# Stepwise changes to a minibinder for an inositol monophosphatase family protein

The target was an inositol monophosphatase family protein from Nocardiopsis.

Target sequence: PPRPAPPGRGVLTDNTPGPEGIARRVGDRFGYGGYLESGSISLKLCLVAEGSAHLFVKDVPVRDWDVAAPALVLEEVGGLVTRLDGSPFDYRGPYEHTGLVGAADPAACRAVSDWLGC

Starting binder: GKLRNYIAIERYKDKNGNDQYAISFFVEDENGKLEVSFFPLPNYSLERAKRIAKAVAKRVPGVEGIFYILRDISFEEAIKKFGSAEEFRKLLS

Here is the predicted structure of the unmutated complex.
Amino acid sequence: PPRPAPPGRGVLTDNTPGPEGIARRVGDRFGYGGYLESGSISLKLCLVAEGSAHLFVKDVPVRDWDVAAPALVLEEVGGLVTRLDGSPFDYRGPYEHTGLVGAADPAACRAVSDWLGC
Amino acid sequence: GKLRNYIAIERYKDKNGNDQYAISFFVEDENGKLEVSFFPLPNYSLERAKRIAKAVAKRVPGVEGIFYILRDISFEEAIKKFGSAEEFRKLLS
Repeated sequence: PPRPAPPGRGVLTDNTPGPEGIARRVGDRFGYGGYLESGSISLKLCLVAEGSAHLFVKDVPVRDWDVAAPALVLEEVGGLVTRLDGSPFDYRGPYEHTGLVGAADPAACRAVSDWLGC
Repeated sequence: GKLRNYIAIERYKDKNGNDQYAISFFVEDENGKLEVSFFPLPNYSLERAKRIAKAVAKRVPGVEGIFYILRDISFEEAIKKFGSAEEFRKLLS
């Protein structure tokens, strides 16, 4: 089932010591007060899937093979991964995309992508 | 050049010494270099890991095979071991 972030206590994950750029903007907008530093895109999506984090958002290039397995796992546990504009990854080319949103709760995922307005 | 895609199910030891599974996605680029994306499946059974791997292969076009690499190697060794096309091809032989 979806795992909504508790108000004010949701956990973002990114690869910097504290939230910066898009992660900071999203965290401020939606009240994510927690933060977890982690390295690769796949590991951050794993943190969301296993429950250590609620949201991962990034606006750097991502590749289909960094996303395909984590997206299926996140969906299986009630979450969602989309492109920044909220559209699904379809893996039919091109294999690189700008960014992603991954969340433990699909409603949170869509809220973030809607707010970003891509 | 056409990219060649493969999926593997790998077994590794976690920090506590327990068997864990992972999905590895291997892409061979036009220069023959393998790129690897490694995704742990914490506390998954082998059968569940197989279902995920099959689902990935169905969703992503161009996957040429699913391989079962059931070796007791560390997470760090698995990442390093499959980071080159030469090492990967040797395993497939």

All structures were computed, and every outcome reflects a rating of the predicted interface rather than a measurement.

## 1. Binder positions 25 and 39

Two strand residues were changed: phenylalanine 25 to isoleucine and phenylalanine 39 to alanine. Phe25 had rested on target Trp65, and Phe39 on target Ser42, Cys46, Ala69, Pro70 and Val73.

The variant ranked better and became the parent, the design used for subsequent changes. Ile25 stayed on Trp65, while Ala39 only grazed the target. The backbones of binder Val36 and Pro40 gained hydrogen bonds to target Arg63 and Ser42, respectively, suggesting that less bulk let the strand settle closer.

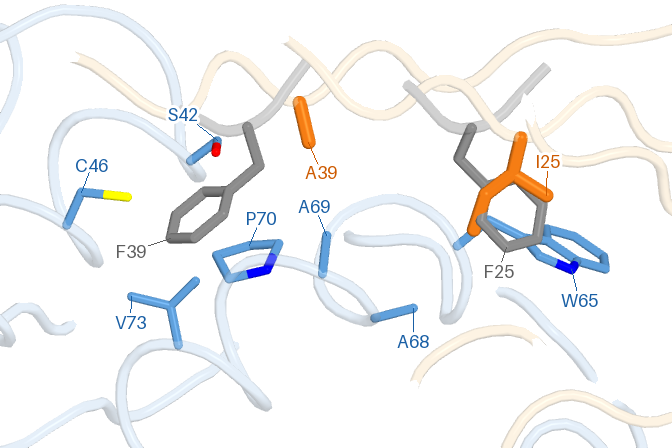
Phenylalanine 39 to alanine and phenylalanine 25 to isoleucine near target Ser42, Trp65 and Pro70, with old side chains gray, new ones orange and target residues blue. Each close-up shows one of several predicted models, with close polar atoms joined by dashes; the text follows the consensus of the predictions, so the two can differ.

## 2. Binder position 55

The change was alanine 55 to isoleucine, at a helix position touching target Leu72.

Predicted binding was essentially unchanged, and the parent was kept. Ile55 also met Leu72, but binder Ile52 left target Val73, perhaps offsetting any benefit.

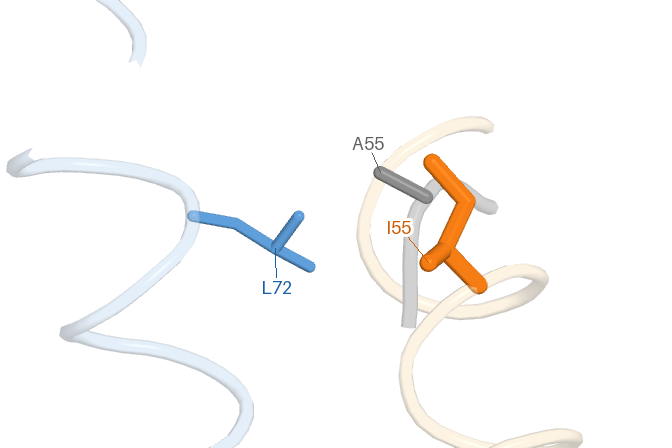
Alanine 55 to isoleucine beside target Leu72.

## 3. Binder positions 39 and 52

This step combined alanine 39 to phenylalanine with isoleucine 52 to phenylalanine. Ala39 had skimmed target Ser42, Ala69 and Pro70; helix residue Ile52 had touched target Ala69 and Val73.

The pair was predicted to destabilize the complex and was discarded. Both rings lay against Ala69 and Val73, the binder shifted, and its Glu35 lost a salt bridge to target Arg63. Two large rings may have crowded one patch.

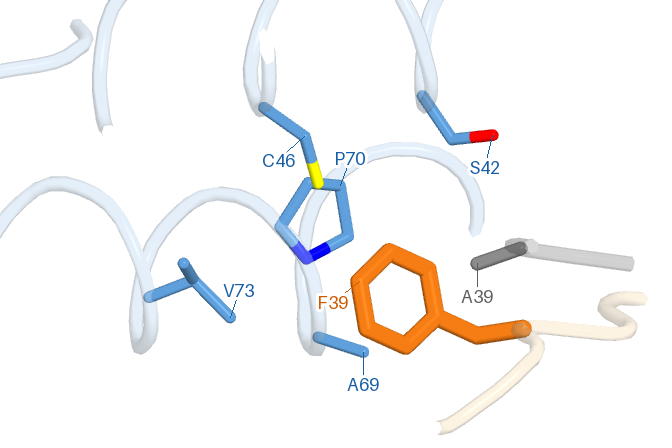
Alanine 39 to phenylalanine among target Ser42, Cys46, Ala69, Pro70 and Val73.

## 4. Binder position 35

A strand residue salt-bridged to target Arg63 was shortened, glutamate 35 to aspartate.

The variant ranked level with the parent and was not adopted. Asp35 kept the bridge, so either acid apparently served here.

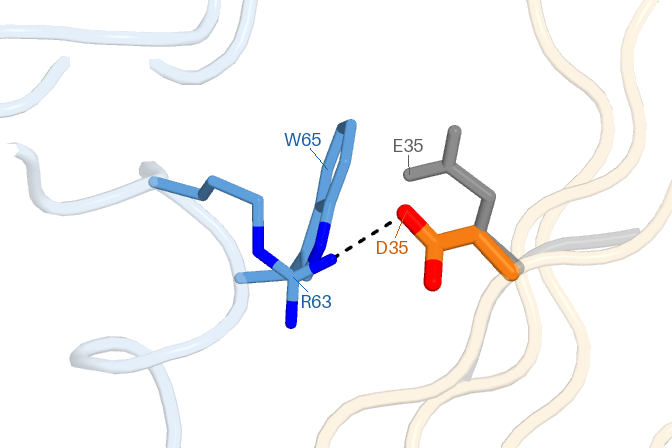
Glutamate 35 to aspartate near target Arg63 and Trp65.

## 5. Binder positions 42 and 60

Two loop changes came together: proline 42 to lysine and valine 60 to methionine. Pro42 had touched target Leu43 and Cys46, and Val60 target Tyr91.

The result was a predicted gain, and both were carried forward. Lys42 formed a salt bridge with target Glu50, while Met60 reached target Asp64, Trp65 and Ala68. Binder Glu35 traded its Arg63 bridge for packing on Trp65. The new charge pair, the longer nonpolar side chain, or both could have been responsible.

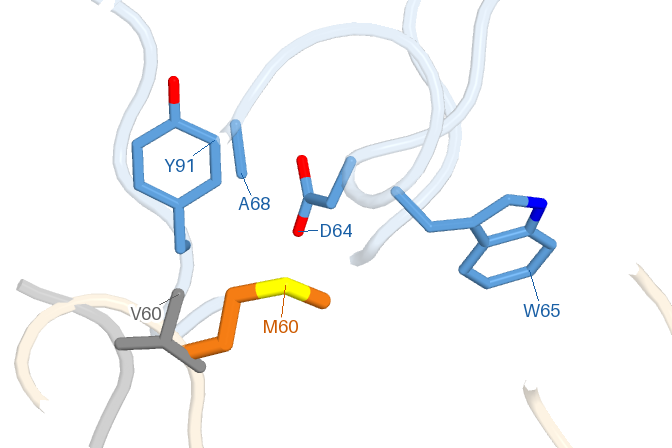
Valine 60 to methionine near target Asp64, Trp65, Ala68 and Tyr91.

## 6. Binder positions 52 and 59

The helix received isoleucine 52 to glutamate and arginine 59 to isoleucine. Ile52 had contacted target Val73; Arg59 had lain along target Leu72 and Tyr91 and paired with target Glu75.

Predicted binding was far weaker, and the parent stayed. The variant could not be placed with confidence, leaving its contacts unknown. Putting a charge against a nonpolar patch and removing a salt bridge were both plausible causes.

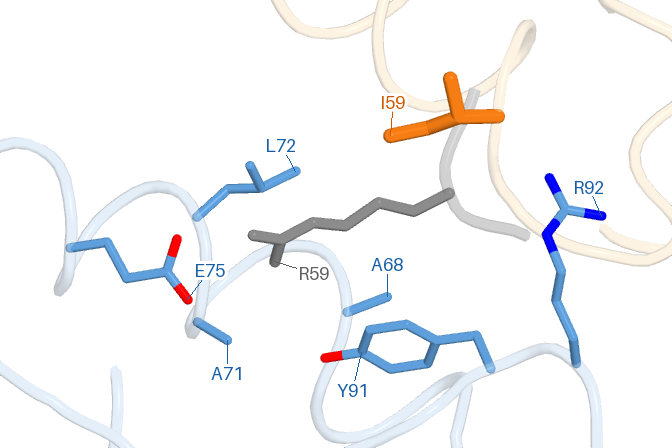
Arginine 59 to isoleucine, overlaid on the parent's pose, near target Leu72, Glu75 and Tyr91.

## 7. Binder position 25

The change was isoleucine 25 to phenylalanine, where the binder met target Trp65.

This reversion ranked worse and was dropped. Phe25 still touched Trp65, but binder Met60 lost that contact and Ile52 lost target Val73. The ring probably left its neighbors less room.

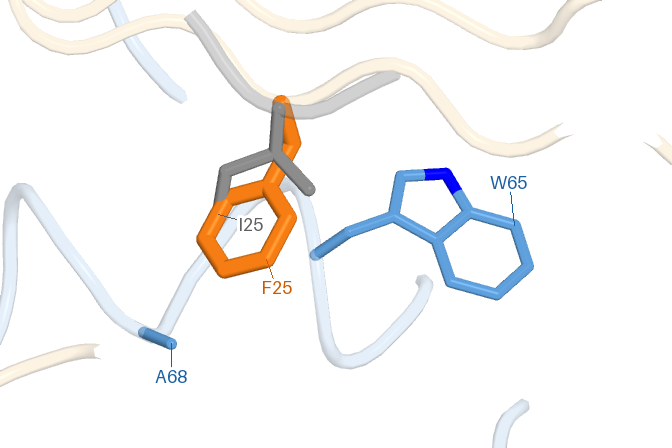
Isoleucine 25 to phenylalanine beside target Trp65 and Ala68.

## 8. Binder position 40

This step changed proline 40 to glutamate. The proline, in a strand, had sat against target Leu43 and Cys46.

The variant was a poorer predicted binder and was set aside. Glu40 retained only Leu43, and binder Lys42 no longer packed against target Glu50. Despite salt bridges gained elsewhere, a flexible acid seemed less suited than proline to this nonpolar spot.

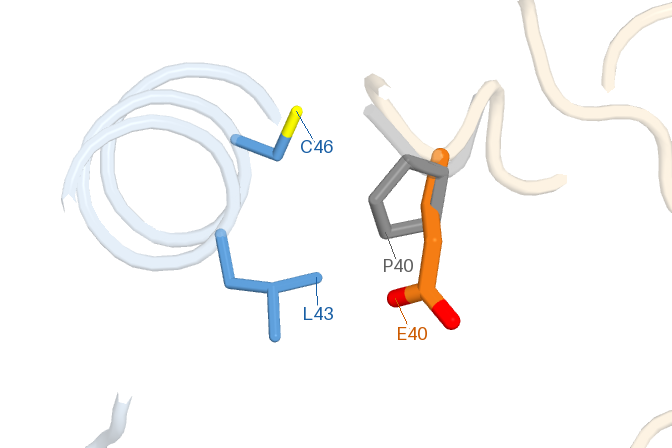
Proline 40 to glutamate beside target Leu43 and Cys46.

## 9. Binder position 48

The change arginine 48 to histidine replaced a helix residue salt-bridged to target Glu76.

The ranking held steady, as did the parent. His48 packed against Glu76 and hydrogen-bonded to it, which apparently compensated for the bridge.

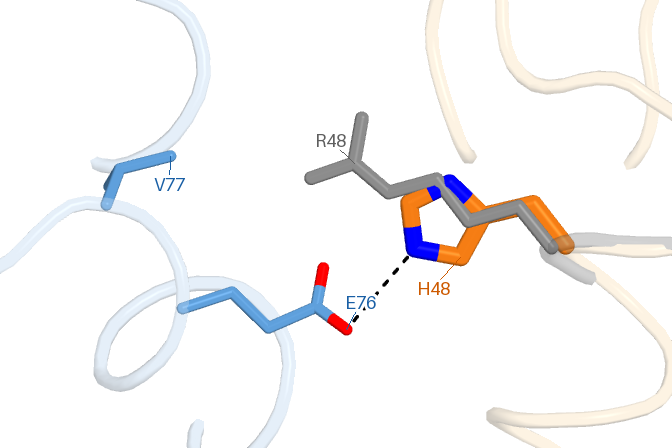
Arginine 48 to histidine near target Glu76 and Val77.

## 10. Binder positions 38 and 55

The changes were phenylalanine 38 to tyrosine and alanine 55 to valine. Strand residue Phe38 had brushed target Ser42 and Leu43, and Ala55 had touched target Leu72.

There was no clear predicted gain or loss, and neither was kept. Tyr38 settled on Leu43. Binder Val55 and Ile52 contacted Leu72 while Val56 and Arg59 left it, so packing seemed merely redistributed.

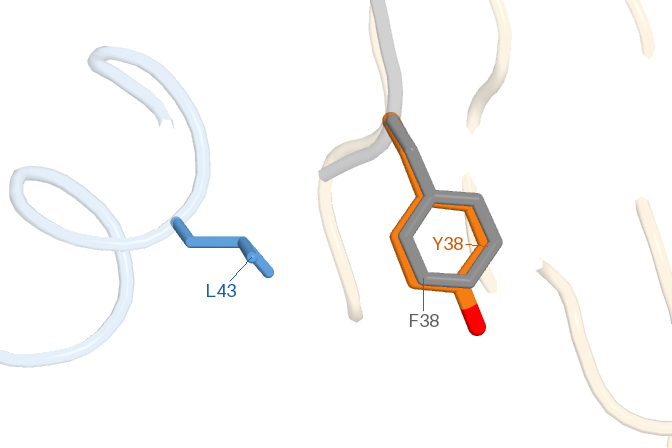
Phenylalanine 38 to tyrosine beside target Leu43.

## 11. Binder positions 25 and 42

This step paired isoleucine 25 to valine with lysine 42 to proline. Ile25 had touched target Trp65, and Lys42 had bridged to target Glu50.

A large predicted loss followed, and the parent was retained. Val25 remained on Trp65, but Pro42 made no lasting contact and binder Ile52 left target Val73. Losing the Glu50 contact may have mattered, although the smaller valine could share the blame.

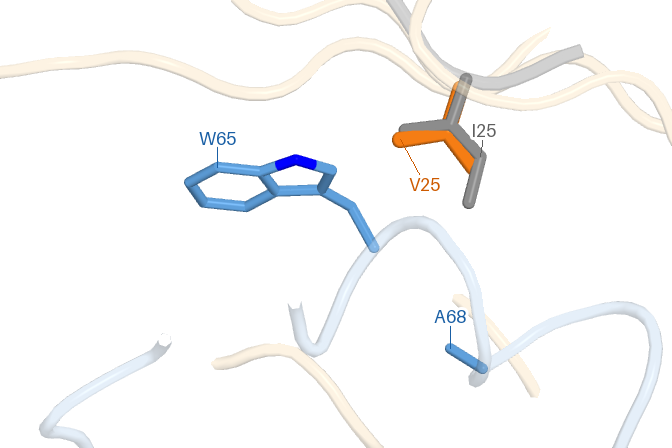
Isoleucine 25 to valine near target Trp65 and Ala68.

## 12. Binder positions 55 and 56

Adjacent helix residues were enlarged, alanine 55 to isoleucine and valine 56 to tyrosine. Both had touched target Leu72, and Val56 also target Ala68 and Ala69.

The variant ranked far worse and was discarded. The binder moved: Tyr56 held only Leu72, Ile55 lost steady contact, and its Leu3 and Ile25 left target Trp65. Since Ile55 alone was tolerated in an earlier parent, tyrosine's bulk was the likelier cause.

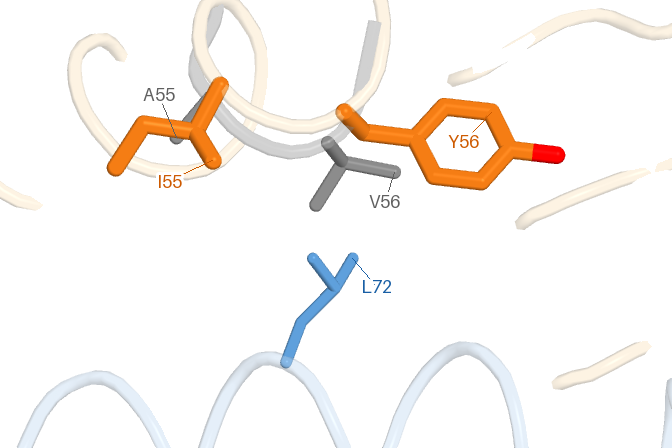
Valine 56 to tyrosine and alanine 55 to isoleucine near target Leu72, with the parent overlaid on the new pose.

## 13. Binder position 35

The change was again glutamate 35 to aspartate. In this parent, Glu35 lay on target Trp65 without bridging to target Arg63.

Predicted binding was stronger, and the variant became the parent. Asp35 stayed against Trp65, hydrogen-bonded to it and restored the Arg63 bridge. The change probably helped here, unlike in step 4, because there was a missing bridge to recover.

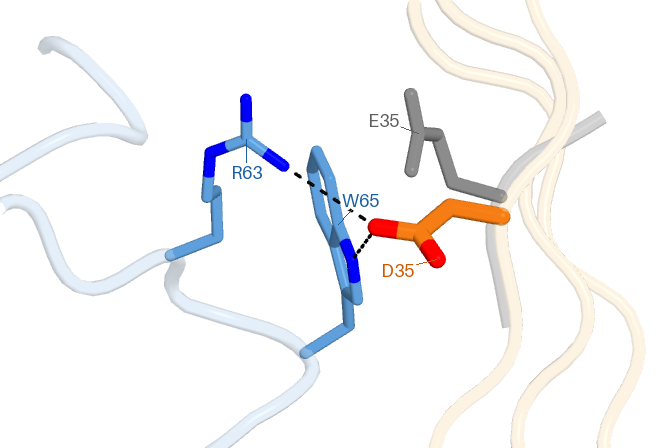
Glutamate 35 to aspartate beside target Arg63 and Trp65.

## 14. Binder position 5

The first strand received asparagine 5 to methionine. Asn5 had no persistent target contact.

The variant ranked worse and was dropped. Met5 made no steady contact either, and binder Met60 replaced Pro61 against target Tyr91. The contacts offered no clear explanation.

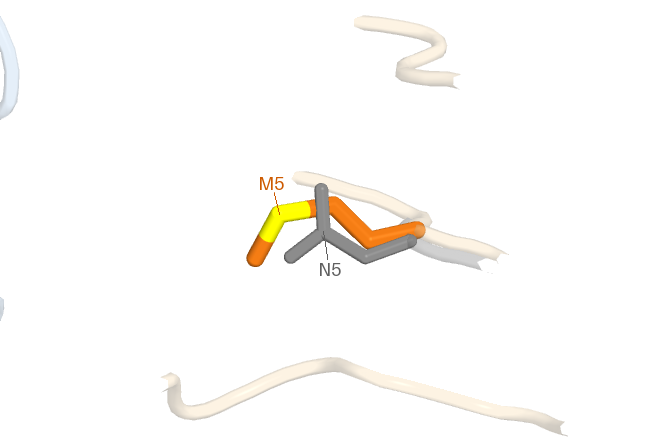
Asparagine 5 to methionine, with no target residue close enough to draw.

## 15. Binder positions 42 and 85

The changes were lysine 42 to isoleucine and alanine 85 to valine. Lys42 had rested against target Glu50; Ala85, in the third helix, had no regular partner.

Together they were predicted to destabilize the complex and were not kept. Ile42 still met Glu50, Val85 found no partner, and binder Pro40 left target Cys46. Isoleucine presumably complemented the acid less well, though its effect was not isolated.

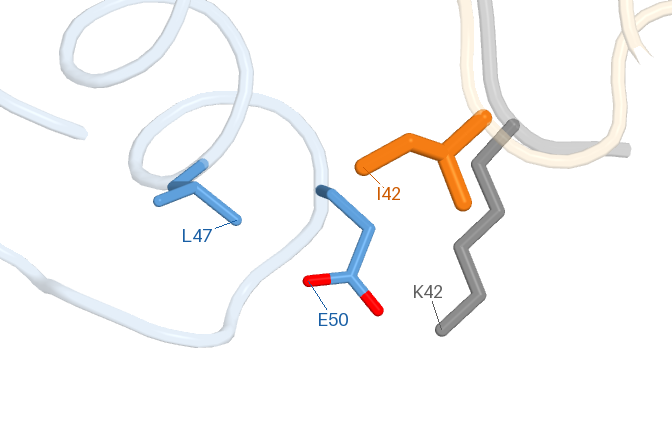
Lysine 42 to isoleucine near target Leu47 and Glu50.

## 16. Binder positions 38 and 41

This step combined phenylalanine 38 to isoleucine with leucine 41 to valine. Phe38 had only grazed target Ser40, Ser42 and Leu43, and loop residue Leu41 target Val73.

The variant was a much poorer predicted binder, so the parent stood. Ile38 remained peripheral and Val41 packed against Val73, but binder Ile52 lost Val73 and Asp35 lost its packing on target Trp65. The original residues may have supported the binder's own shape.

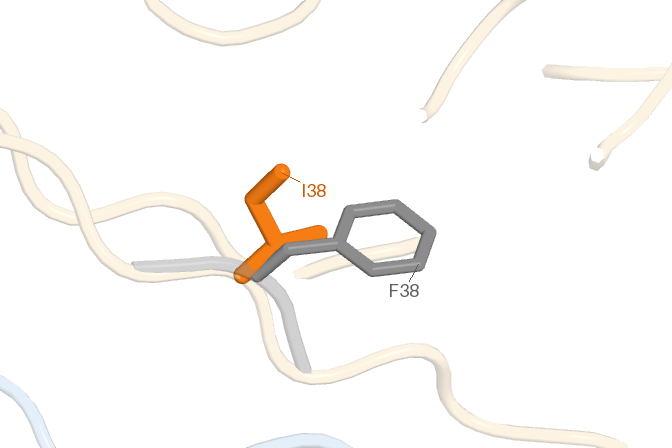
Phenylalanine 38 to isoleucine, with no target residue within drawing range.

## 17. Binder positions 37 and 44

The changes were serine 37 to asparagine and tyrosine 44 to methionine. Strand residue Ser37 had touched target Trp65 and hydrogen-bonded to its backbone; loop residue Tyr44 had hydrogen-bonded to target Glu76.

The predicted loss was large, and both were discarded. Asn37 kept its Trp65 contacts and added target Ser42 and Asp66, whereas Met44 had no steady partner. Binder Asp35 and Pro40 also lost packing. The missing tyrosine hydroxyl or crowding by asparagine could have contributed.

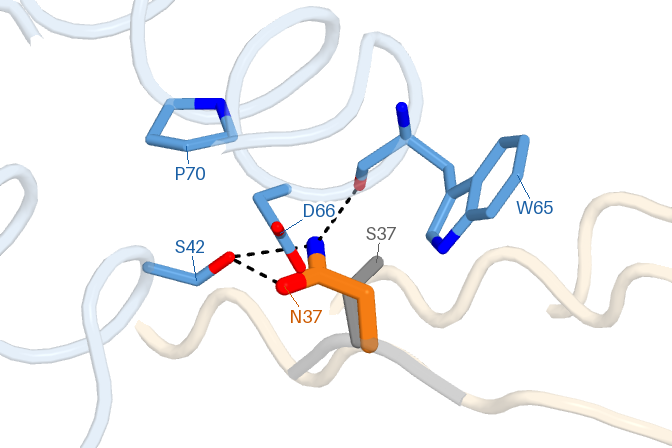
Serine 37 to asparagine among target Ser42, Trp65, Asp66 and Pro70.

## 18. Binder positions 27 and 85

This step paired valine 27 to methionine with alanine 85 to proline. Strand residue Val27 had touched target Trp65, while Ala85 lacked a consistent contact.

The variant ranked about the same, leaving the parent in place. Met27 stayed on Trp65 and Pro85 reached target Glu37, apparently with little net effect.

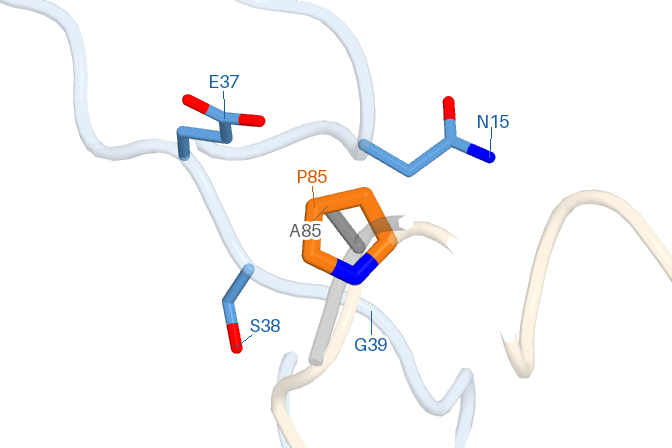
Alanine 85 to proline near target Asn15, Glu37, Ser38 and Gly39.

## Final design and target preferences

The best design came from step 13 and carried the changes to Ile25, Asp35, Ala39, Lys42 and Met60. It ranked far better than the start, with a confidently predicted interface.

Final binder: GKLRNYIAIERYKDKNGNDQYAISIFVEDENGKLDVSFAPLKNYSLERAKRIAKAVAKRMPGVEGIFYILRDISFEEAIKKFGSAEEFRKLLS

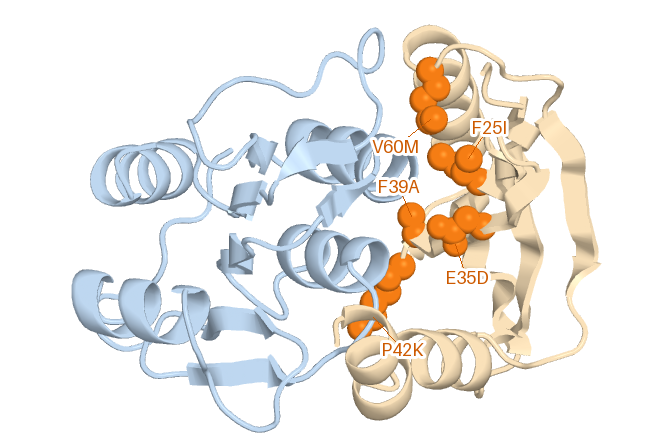
The final complex, with the target pale blue, the binder pale orange and side chains differing from the start as orange spheres.

The predictions favored nonpolar cover for target Trp65, supplied by binder Leu3, Ile25, Val27 and Met60, with a small Ser37 bonding to its backbone. They also favored compact aliphatic residues at binder positions 52, 55 and 56, facing target Ala68, Ala69, Leu72 and Val73, and proline at position 40 against target Leu43 and Cys46.

Around this core, the preferred design matched polar partners: binder Asp35 with target Arg63, Lys42 with target Glu50, Arg59 with target Glu75, and Tyr44, Arg48 and Arg51 with target Glu76. Histidine also served at position 48.

The predictions argued against phenylalanine at binder position 25 and glutamate at 40. Less certainly, because these changes came in pairs, they disfavored aromatic bulk at 39, 52 or 56, an acid at 52, smaller residues at 38 and 41, and nonpolar replacements at 42, 44 or 59.